# Fitting a minibinder to molybdopterin synthase

The surface this binder covers lies on the catalytic subunit of molybdopterin synthase from Pseudomonadota. It brings together a short loop, neighbouring helices and the edge of a sheet, with aromatic side chains lying among charged ones. The binder is a helical protein of 69 residues. All structures and changes in binding described here come from computation, not experiment.

Target: MFWVKIQESPFDAEIPVLDQQIQINNCGAIVSFKGIVRGYDEQEPLSHLYLEHFPGVTEQEIERILQQAKEYWPIESAIVIHRVGRLNIGESIVLVMVAASHRKAAFEASQFIMDYLKTEAPFWKKEFFQNETSRWVKAKESDIEQKKRWQLPS

Starting binder: MSPFEKHLEEAKQIKGLSPKQKEALAEYEELVKKYNAAKAEGDEEEVRILIQEGFYAYRKIVEDERANQ

Predicted starting complex, target first:
């Protein structure tokens, strides 16, 4: 099963059900990554984040990333749940869950999905600070460099 | 129809657009044309740039000013 869901509501309560649903066929490995709102950005204390996406367009780009992962690794399933809207410190932002027969494919595909998600999926993040200032976050060069290590054809 | 094109067609149906919103609609329509061309050429970097530009233009068409403050 390969799908993406973008939602405002938390997804943590859904993880146990998803973990069971993703165990199909001869599944021998599951890798789960969960991104969480940190309390600081470059030493500035945050109050919360606000995330936006481009409806339909963002989902399509994430679906393309999952399809690429399916083409390059022998994975059985890969899912992405991403939150948008207001997110408080310590809340979960994103879940990437990959199921495969063996751990190498599960780990490598999950890393690929996250690296491309951070650079290719259109999300916009506004950081709100405890001093009542805010800013829209720009793409980081380190994220772009991490993606480049995946030398995919075409 | 791509989601990009779907947003354009929906935006064309919005009644009572201000002059600034109409200008943003024209901008978004040009971006859809460029996006389709970049997709056809397989230019992934240009597609990424055009999605970002398209999002900002689309927000100008549909956004409540208060939601942006």
């Amino acid at each position: 099963m390969f799908w993406v869901k973008i939602q405002e509501s938390p997804f943590d309560a859904e993880i146990p059900v998803l973990d069971q649903q993703i165990q199909i066929n001869n599944c021998g490995a599951i890798v789960s990554f969960k991104g969480i709102v940190r309390g600081y950005d470059e030493q500035e204390p945050l109050s919360h984040l606000y995330l936006e996406h481009f409806p339909g367009v963002t989902e399509q780009e994430i679906e393309r990333i999952l399809q690429q992962a399916k083409e390059y690794w022998p994975i059985e399933s890969a899912i992405v749940i991403h939150r948008v809207g207001r997110l408080n410190i310590g809340e979960s932002i994103v879940l990437v869950m990959v199921a495969a027969s063996h751990r190498k494919a599960a780990f490598e595909a999950s890393q690929f999905i996250m690296d491309y998600l951070k650079t290719e999926a259109p999300f916009w993040k506004k950081e709100f600070f405890q001093n009542e200032t805010s800013r829209w976050v720009k793409a980081k060069e380190s994220d772009i460099e991490q993606k480049k290590r995946w030398q995919l054809p075409s | 129809m791509s989601p990009f094109e779907k947003h354009l067609e929906e935006a064309k149906q919005i009644k009572g657009l201000s002059p600034k919103q109409k200008e943003a609609l024209a901008e978004y329509e040009e971006l859809v044309k460029k996006y389709n061309a970049a997709k056809a050429e397989g230019d992934e970097e240009e597609v990424r740039i055009l999605i970002q530009e398209g999002f900002y233009a689309y927000r100008k068409i549909v956004e409540d000013e208060r939601a942006n403050q």

Each step mutates the current lead, meaning the best design so far, and is compared with it.

## 1. What happens with P3S/F55L?

The binder's P3, in its first helix, rests against the target's G56, V57 and Q60. Its F55, in the third helix, contacts the target's E52, F54 and W124. The double mutant underperforms in silico, and the starting design remains the lead.

No reliable bound arrangement emerges. Both mutations remove a ring from the interface, which may cost packing, but this step cannot separate their effects.

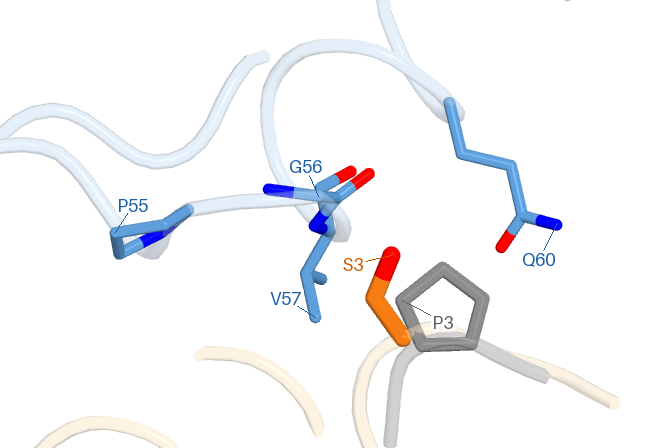
P3S laid onto the earlier pose near the target's P55, G56, V57 and Q60, with the old side chain gray, the new one orange and target residues blue. Here and below, any dashes link polar atoms that lie close in one sampled model; a bond that most other predictions lack is treated as absent in the text.

## 2. How does I51W fare?

I51 sits in the binder's third helix, against the target's V57, E61 and P122. Changing it to tryptophan is predicted to be very harmful.

The model cannot place this variant with confidence. A broad, rigid indole probably fits poorly where a compact, branched side chain sat.

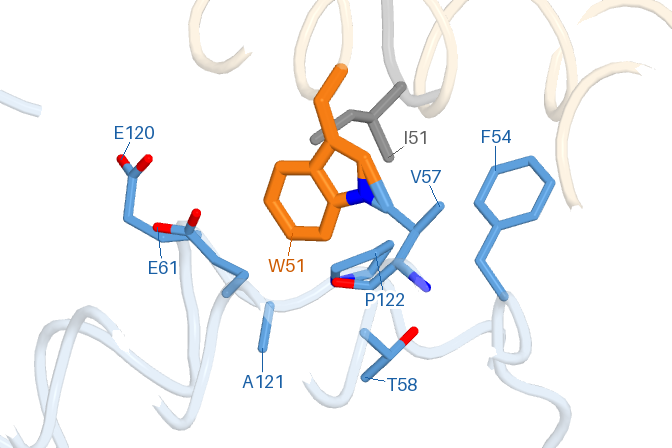
I51W among the target's F54, V57, E61 and P122.

## 3. What does F4Y/Y58Q do?

The binder's F4 touches the target's F54 and V57, while its Y58 reaches the same F54 from the third helix. This pair of mutations is predicted to bind far more weakly.

The variant has no dependable pose. Tyrosine adds a hydroxyl to a greasy contact and glutamine takes an aromatic ring away, so either could disturb the packing around the target's F54.

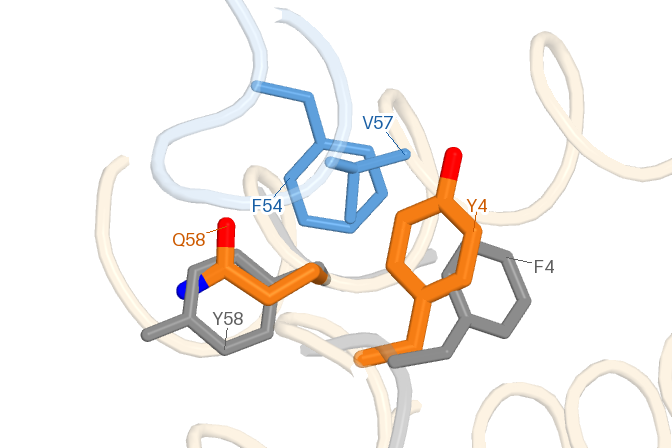
F4Y/Y58Q laid onto the earlier pose beside the target's F54 and V57.

## 4. What about F55L alone?

This time the binder keeps P3 and changes only F55, the ring against the target's E52, F54 and W124. The variant underperforms the current lead in silico.

It docks differently, with leucine touching the target's P122 and W124 but neither E52 nor F54. Leucine is hydrophobic too, so the loss suggests that the reach and flat face of phenylalanine matter.

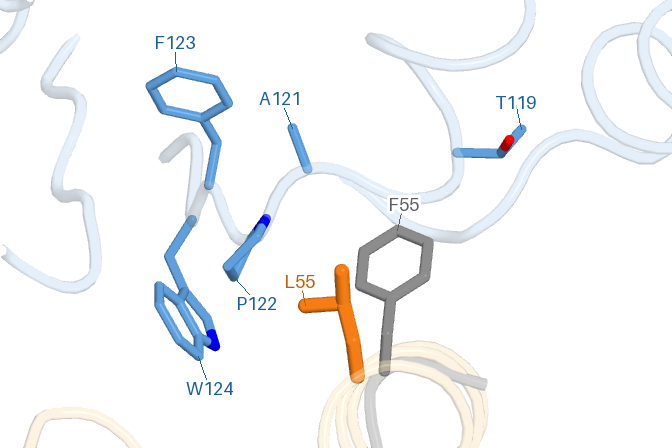
F55L near the target's P122, F123 and W124, with the old binder laid onto the new pose.

## 5. How does leucine do at position 3?

P3L replaces the binder's proline beside the target's G56, V57 and Q60. Binding is predicted to be much weaker.

No convincing complex forms in the model, so there are no new contacts to explain the result. Greasiness alone does not appear to satisfy this spot.

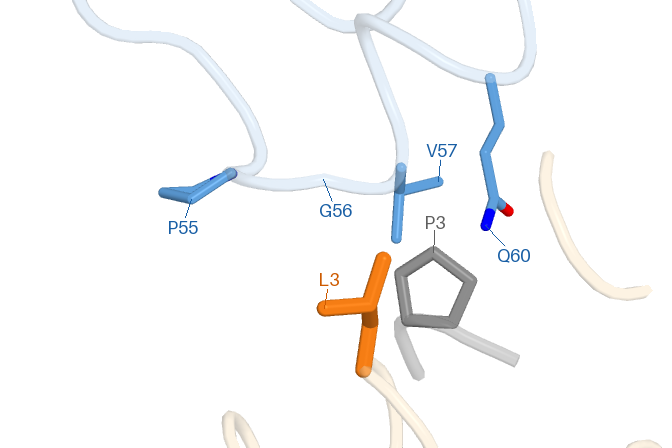
P3L beside the target's P55, G56, V57 and Q60.

## 6. What comes of I51D/R59L?

Both positions lie in the binder's third helix, where I51 contacts the target's V57, E61 and P122, and R59 forms a salt bridge with the target's E52. Together the mutations are predicted to be severely harmful.

The binder's placement becomes uncertain. Aspartate would bring a negative charge to a largely nonpolar contact near the target's E61, and leucine cannot keep the salt bridge. Either or both could be responsible.

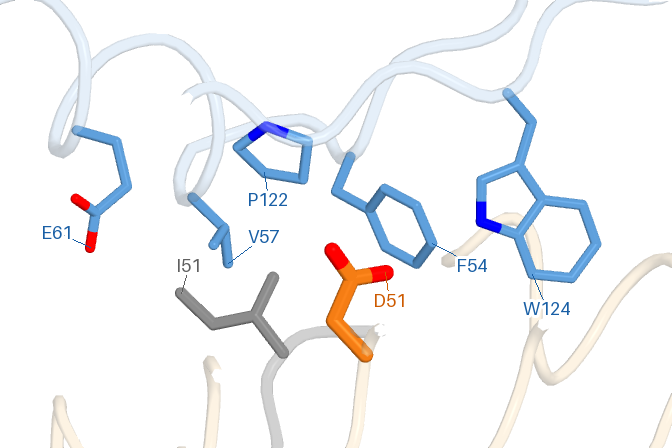
I51D among the target's F54, V57, E61, P122 and W124.

## 7. How does tyrosine do at position 3?

P3Y puts an aromatic ring in place of the binder's proline, which touches the target's G56, V57 and Q60. It outperforms the starting design in silico and becomes the current lead.

Tyrosine lies against the target's G56 and Q60. Glycine leaves the backbone exposed, which may suit a flat ring better than a branched leucine.

The pose also shifts. The binder's Q52 gains a hydrogen bond to the backbone of the target's E120, and its F55 picks up the target's H53. Its R48 trades one positive neighbour on the target, K147, for another, R64. Some of the benefit may therefore arise away from the mutation.

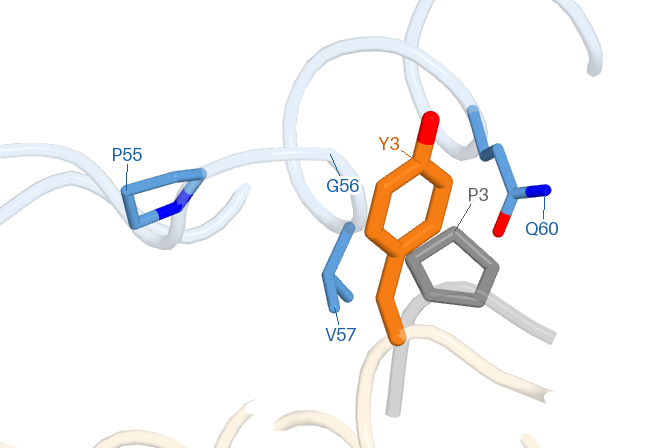
P3Y beside the target's P55, G56, V57 and Q60.

## 8. What does R59D change?

In the current lead, the binder's R59 pairs with the target's E52 and leans on its W124. With aspartate there, the design is predicted to bind far more weakly.

No trustworthy pose is found. The likely trouble is that a short acid loses the reach to tryptophan and turns attraction to E52 into repulsion.

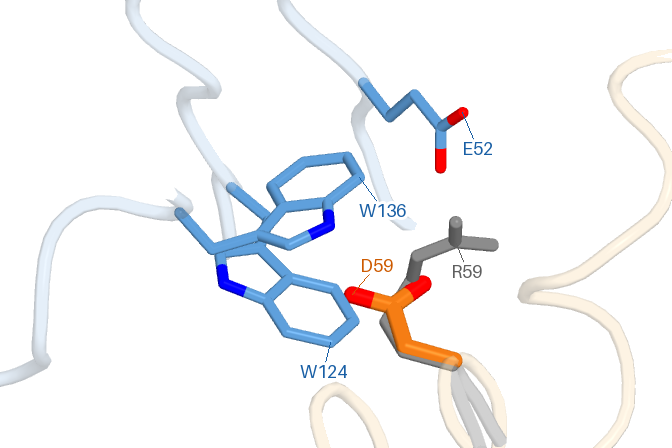
R59D laid onto the earlier pose near the target's E52, W124 and W136.

## 9. And what about R59V?

The same binder arginine, with its contacts to the target's E52 and W124, now becomes a small neutral residue. R59V is predicted to be harmful, though less so than R59D.

Valine touches the target's W136 and the binder shifts. Its Y3 leaves the target's G56 and Q60 for F54, P55 and a hydrogen bond to E52, while its H7 loses the target's F54. Valine avoids charge repulsion, which could explain the milder loss, but supplies neither arginine's length nor its charge.

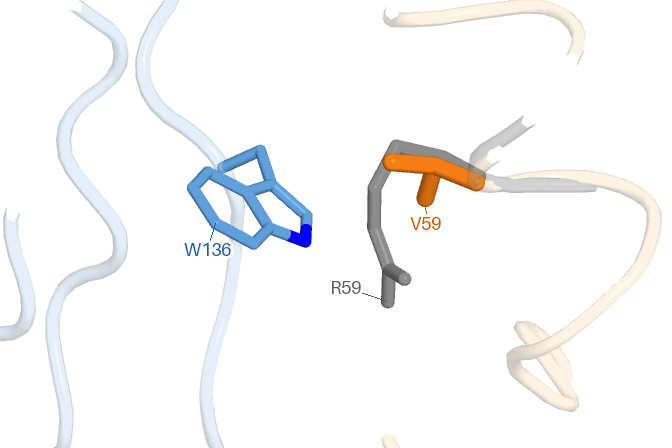
R59V near the target's W136, with the old binder laid onto the new pose.

## 10. What is the effect of Y3L/R48M?

The binder's Y3 covers the target's G56 and Q60, and its R48 lies against the target's R64 despite their like charges. The double mutant underperforms badly in silico.

Its docking is unresolved. Removing a like-charge pair sounds attractive, but leucine at position 3 already fared poorly in step 5 and could account for the loss. The effect of R48M itself remains unknown.

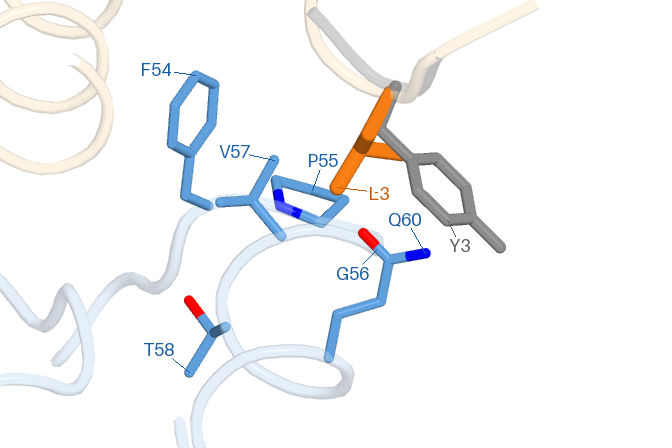
Y3L laid onto the earlier pose near the target's P55, G56, V57 and Q60.

## 11. Where does Y3P/R66E lead?

This step returns the binder's Y3, on the target's G56 and Q60, to proline. It also reverses the charge of R66, a fourth-helix residue with no consistent target contact. The combination is predicted to bind much more weakly.

The model settles on no clear pose. Undoing step 7 plausibly contributes, and an added acid might be unwelcome near the target's glutamates, but the shares cannot be assigned.

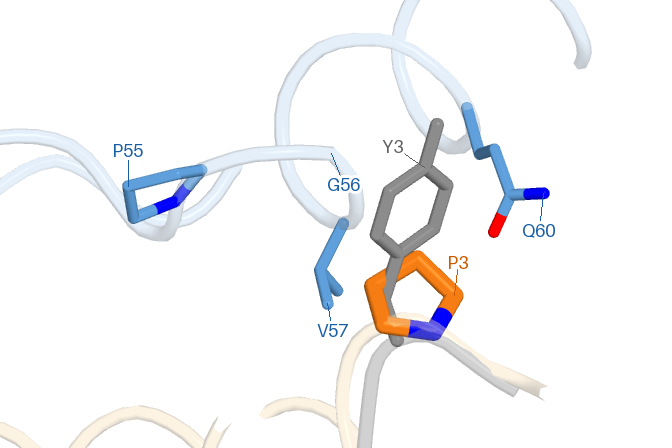
Y3P laid onto the earlier pose beside the target's P55, G56, V57 and Q60.

## 12. How does H7N/V62R fare?

H7, in the binder's first helix, touches the target's F54 and P55 and hydrogen-bonds to the backbone of that proline. V62, in the third helix, makes no lasting contact. This variant is predicted to bind more tightly, and both mutations join Y3 in the current lead.

Asparagine keeps histidine's contacts, including the hydrogen bond, and R62 still has no regular partner. The binder's Y58 now also reaches the target's P55. A smaller residue at position 7 may let the loop nestle closer, but neither mutation was tested alone, so neither can take the credit.

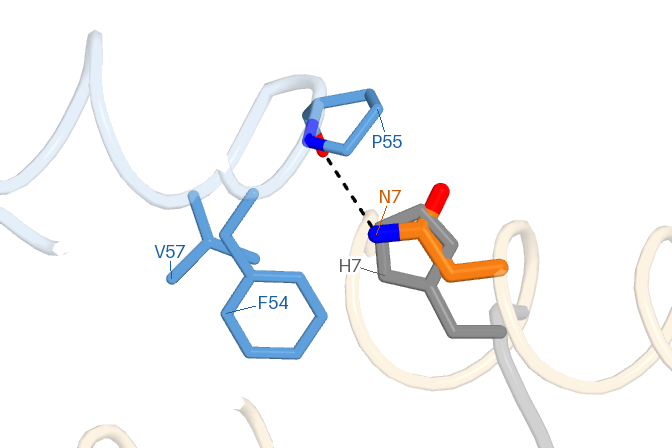
H7N beside the target's F54, P55 and V57.

## 13. What happens with Q52H/F55V?

The binder's Q52 hydrogen-bonds to the backbone of the target's E120. Its F55 now nests among the target's H53, F54, P122, F123 and W124. Changing both is predicted to do major harm.

No credible binding mode appears. Valine probably leaves much of the phenylalanine's space empty, in keeping with step 4, and histidine may also miss the hydrogen bond.

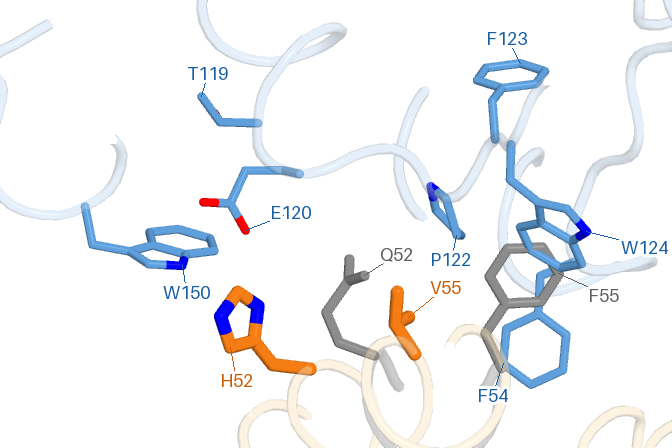
Q52H/F55V near the target's F54, E120, P122, F123 and W124.

## 14. What does I51T do?

In the current lead, the binder's I51 rests on the target's V57 and E61. Threonine in its place underperforms by a wide margin in silico.

The new side chain only grazes the target's F54 and V57. It is branched like isoleucine but shorter and more polar. Taken with I51W, this suggests a site that needs both the right size and a nonpolar surface.

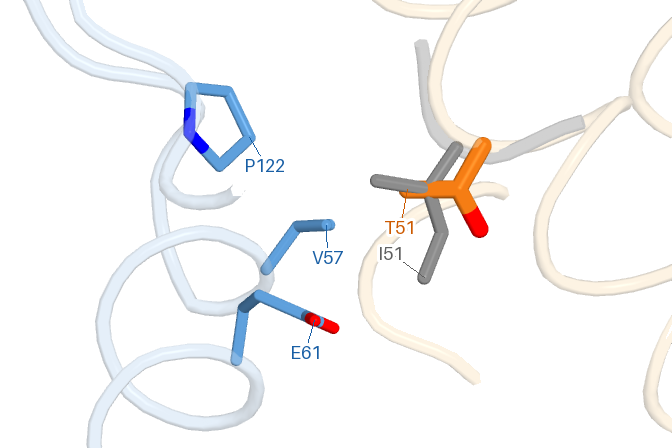
I51T near the target's V57, E61 and P122.

## 15. What comes of F4T/Y58Q?

The binder's F4 and Y58 both contact the target's F54, and Y58 also meets its P55. The variant is predicted to bind far more weakly.

It cannot be positioned reliably, perhaps because two rings around the target's F54 give way to polar groups. Y58Q is shared with step 3, which makes it a suspect, though it is never tested alone.

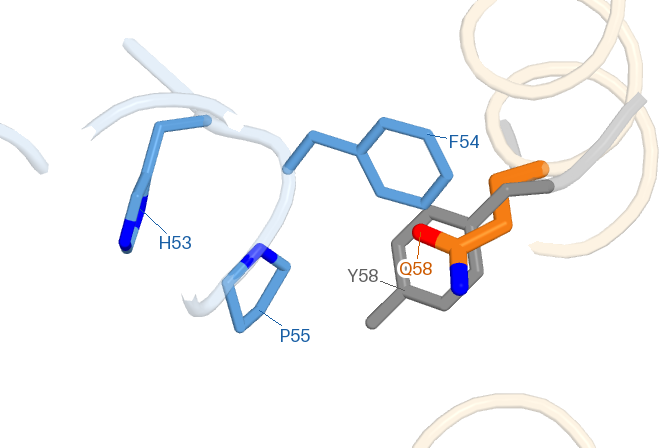
Y58Q laid onto the earlier pose beside the target's H53, F54 and P55.

## 16. How does phenylalanine do at position 3?

Y3F removes the hydroxyl from the binder's ring on the target's G56 and Q60. It is predicted to be harmless, with about the same binding, and the current lead keeps its tyrosine.

Phenylalanine touches the same residues, suggesting that the ring does the work and the hydroxyl adds little.

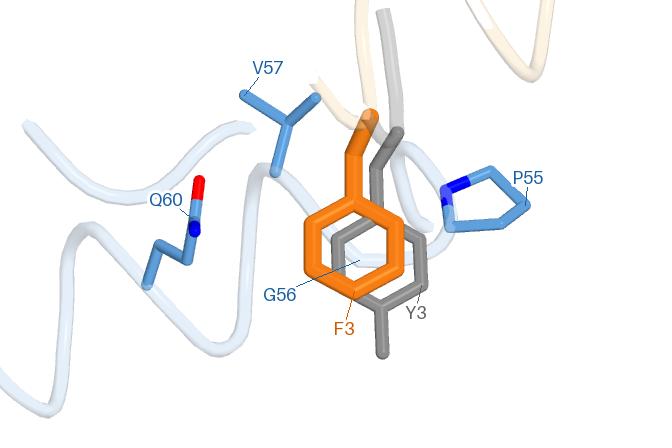
Y3F beside the target's P55, G56, V57 and Q60.

## What this target asks of a binder

The best design comes from step 12 and carries P3Y/H7N/V62R. It has a confidently modelled interface and far outperforms the starting binder in silico.

Final binder: MSYFEKNLEEAKQIKGLSPKQKEALAEYEELVKKYNAAKAEGDEEEVRILIQEGFYAYRKIREDERANQ

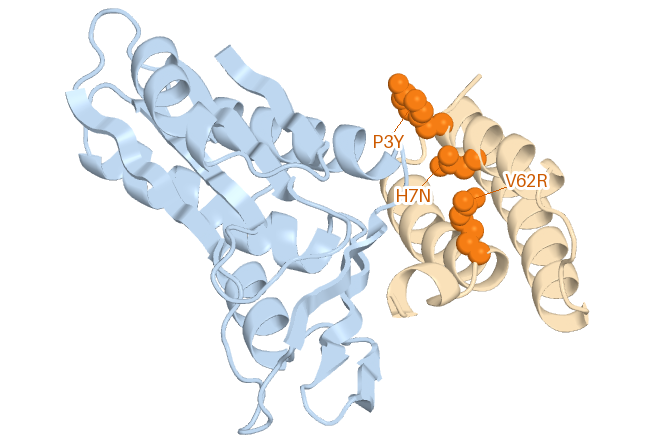
The whole final complex, with the target pale blue, the binder pale orange and side chains that differ from the start as orange spheres.

The predictions favor an aromatic surround for the target's F54, supplied by the binder's F4, Y28, F55 and Y58. Of these, only F55 was changed alone, and it prefers phenylalanine to leucine. They also favor tyrosine or phenylalanine at binder position 3, over the target's G56 and Q60, and isoleucine at position 51, against the target's V57 and E61.

Around this core, the binder's N7 and Q52 hydrogen-bond to the target's backbone at P55 and E120, although their separate worth is untested. Arginine is favored at binder position 59. In the final model it lies on the target's W124 and W136, while the binder's R66 makes the salt bridge to the target's E52.

The predictions argue against leucine at binder position 3, bulky or polar replacements at 51, smaller side chains at 55, and short or acidic ones at 59. They also discourage polar substitutions among the rings around the target's F54, though that evidence comes only from paired mutations.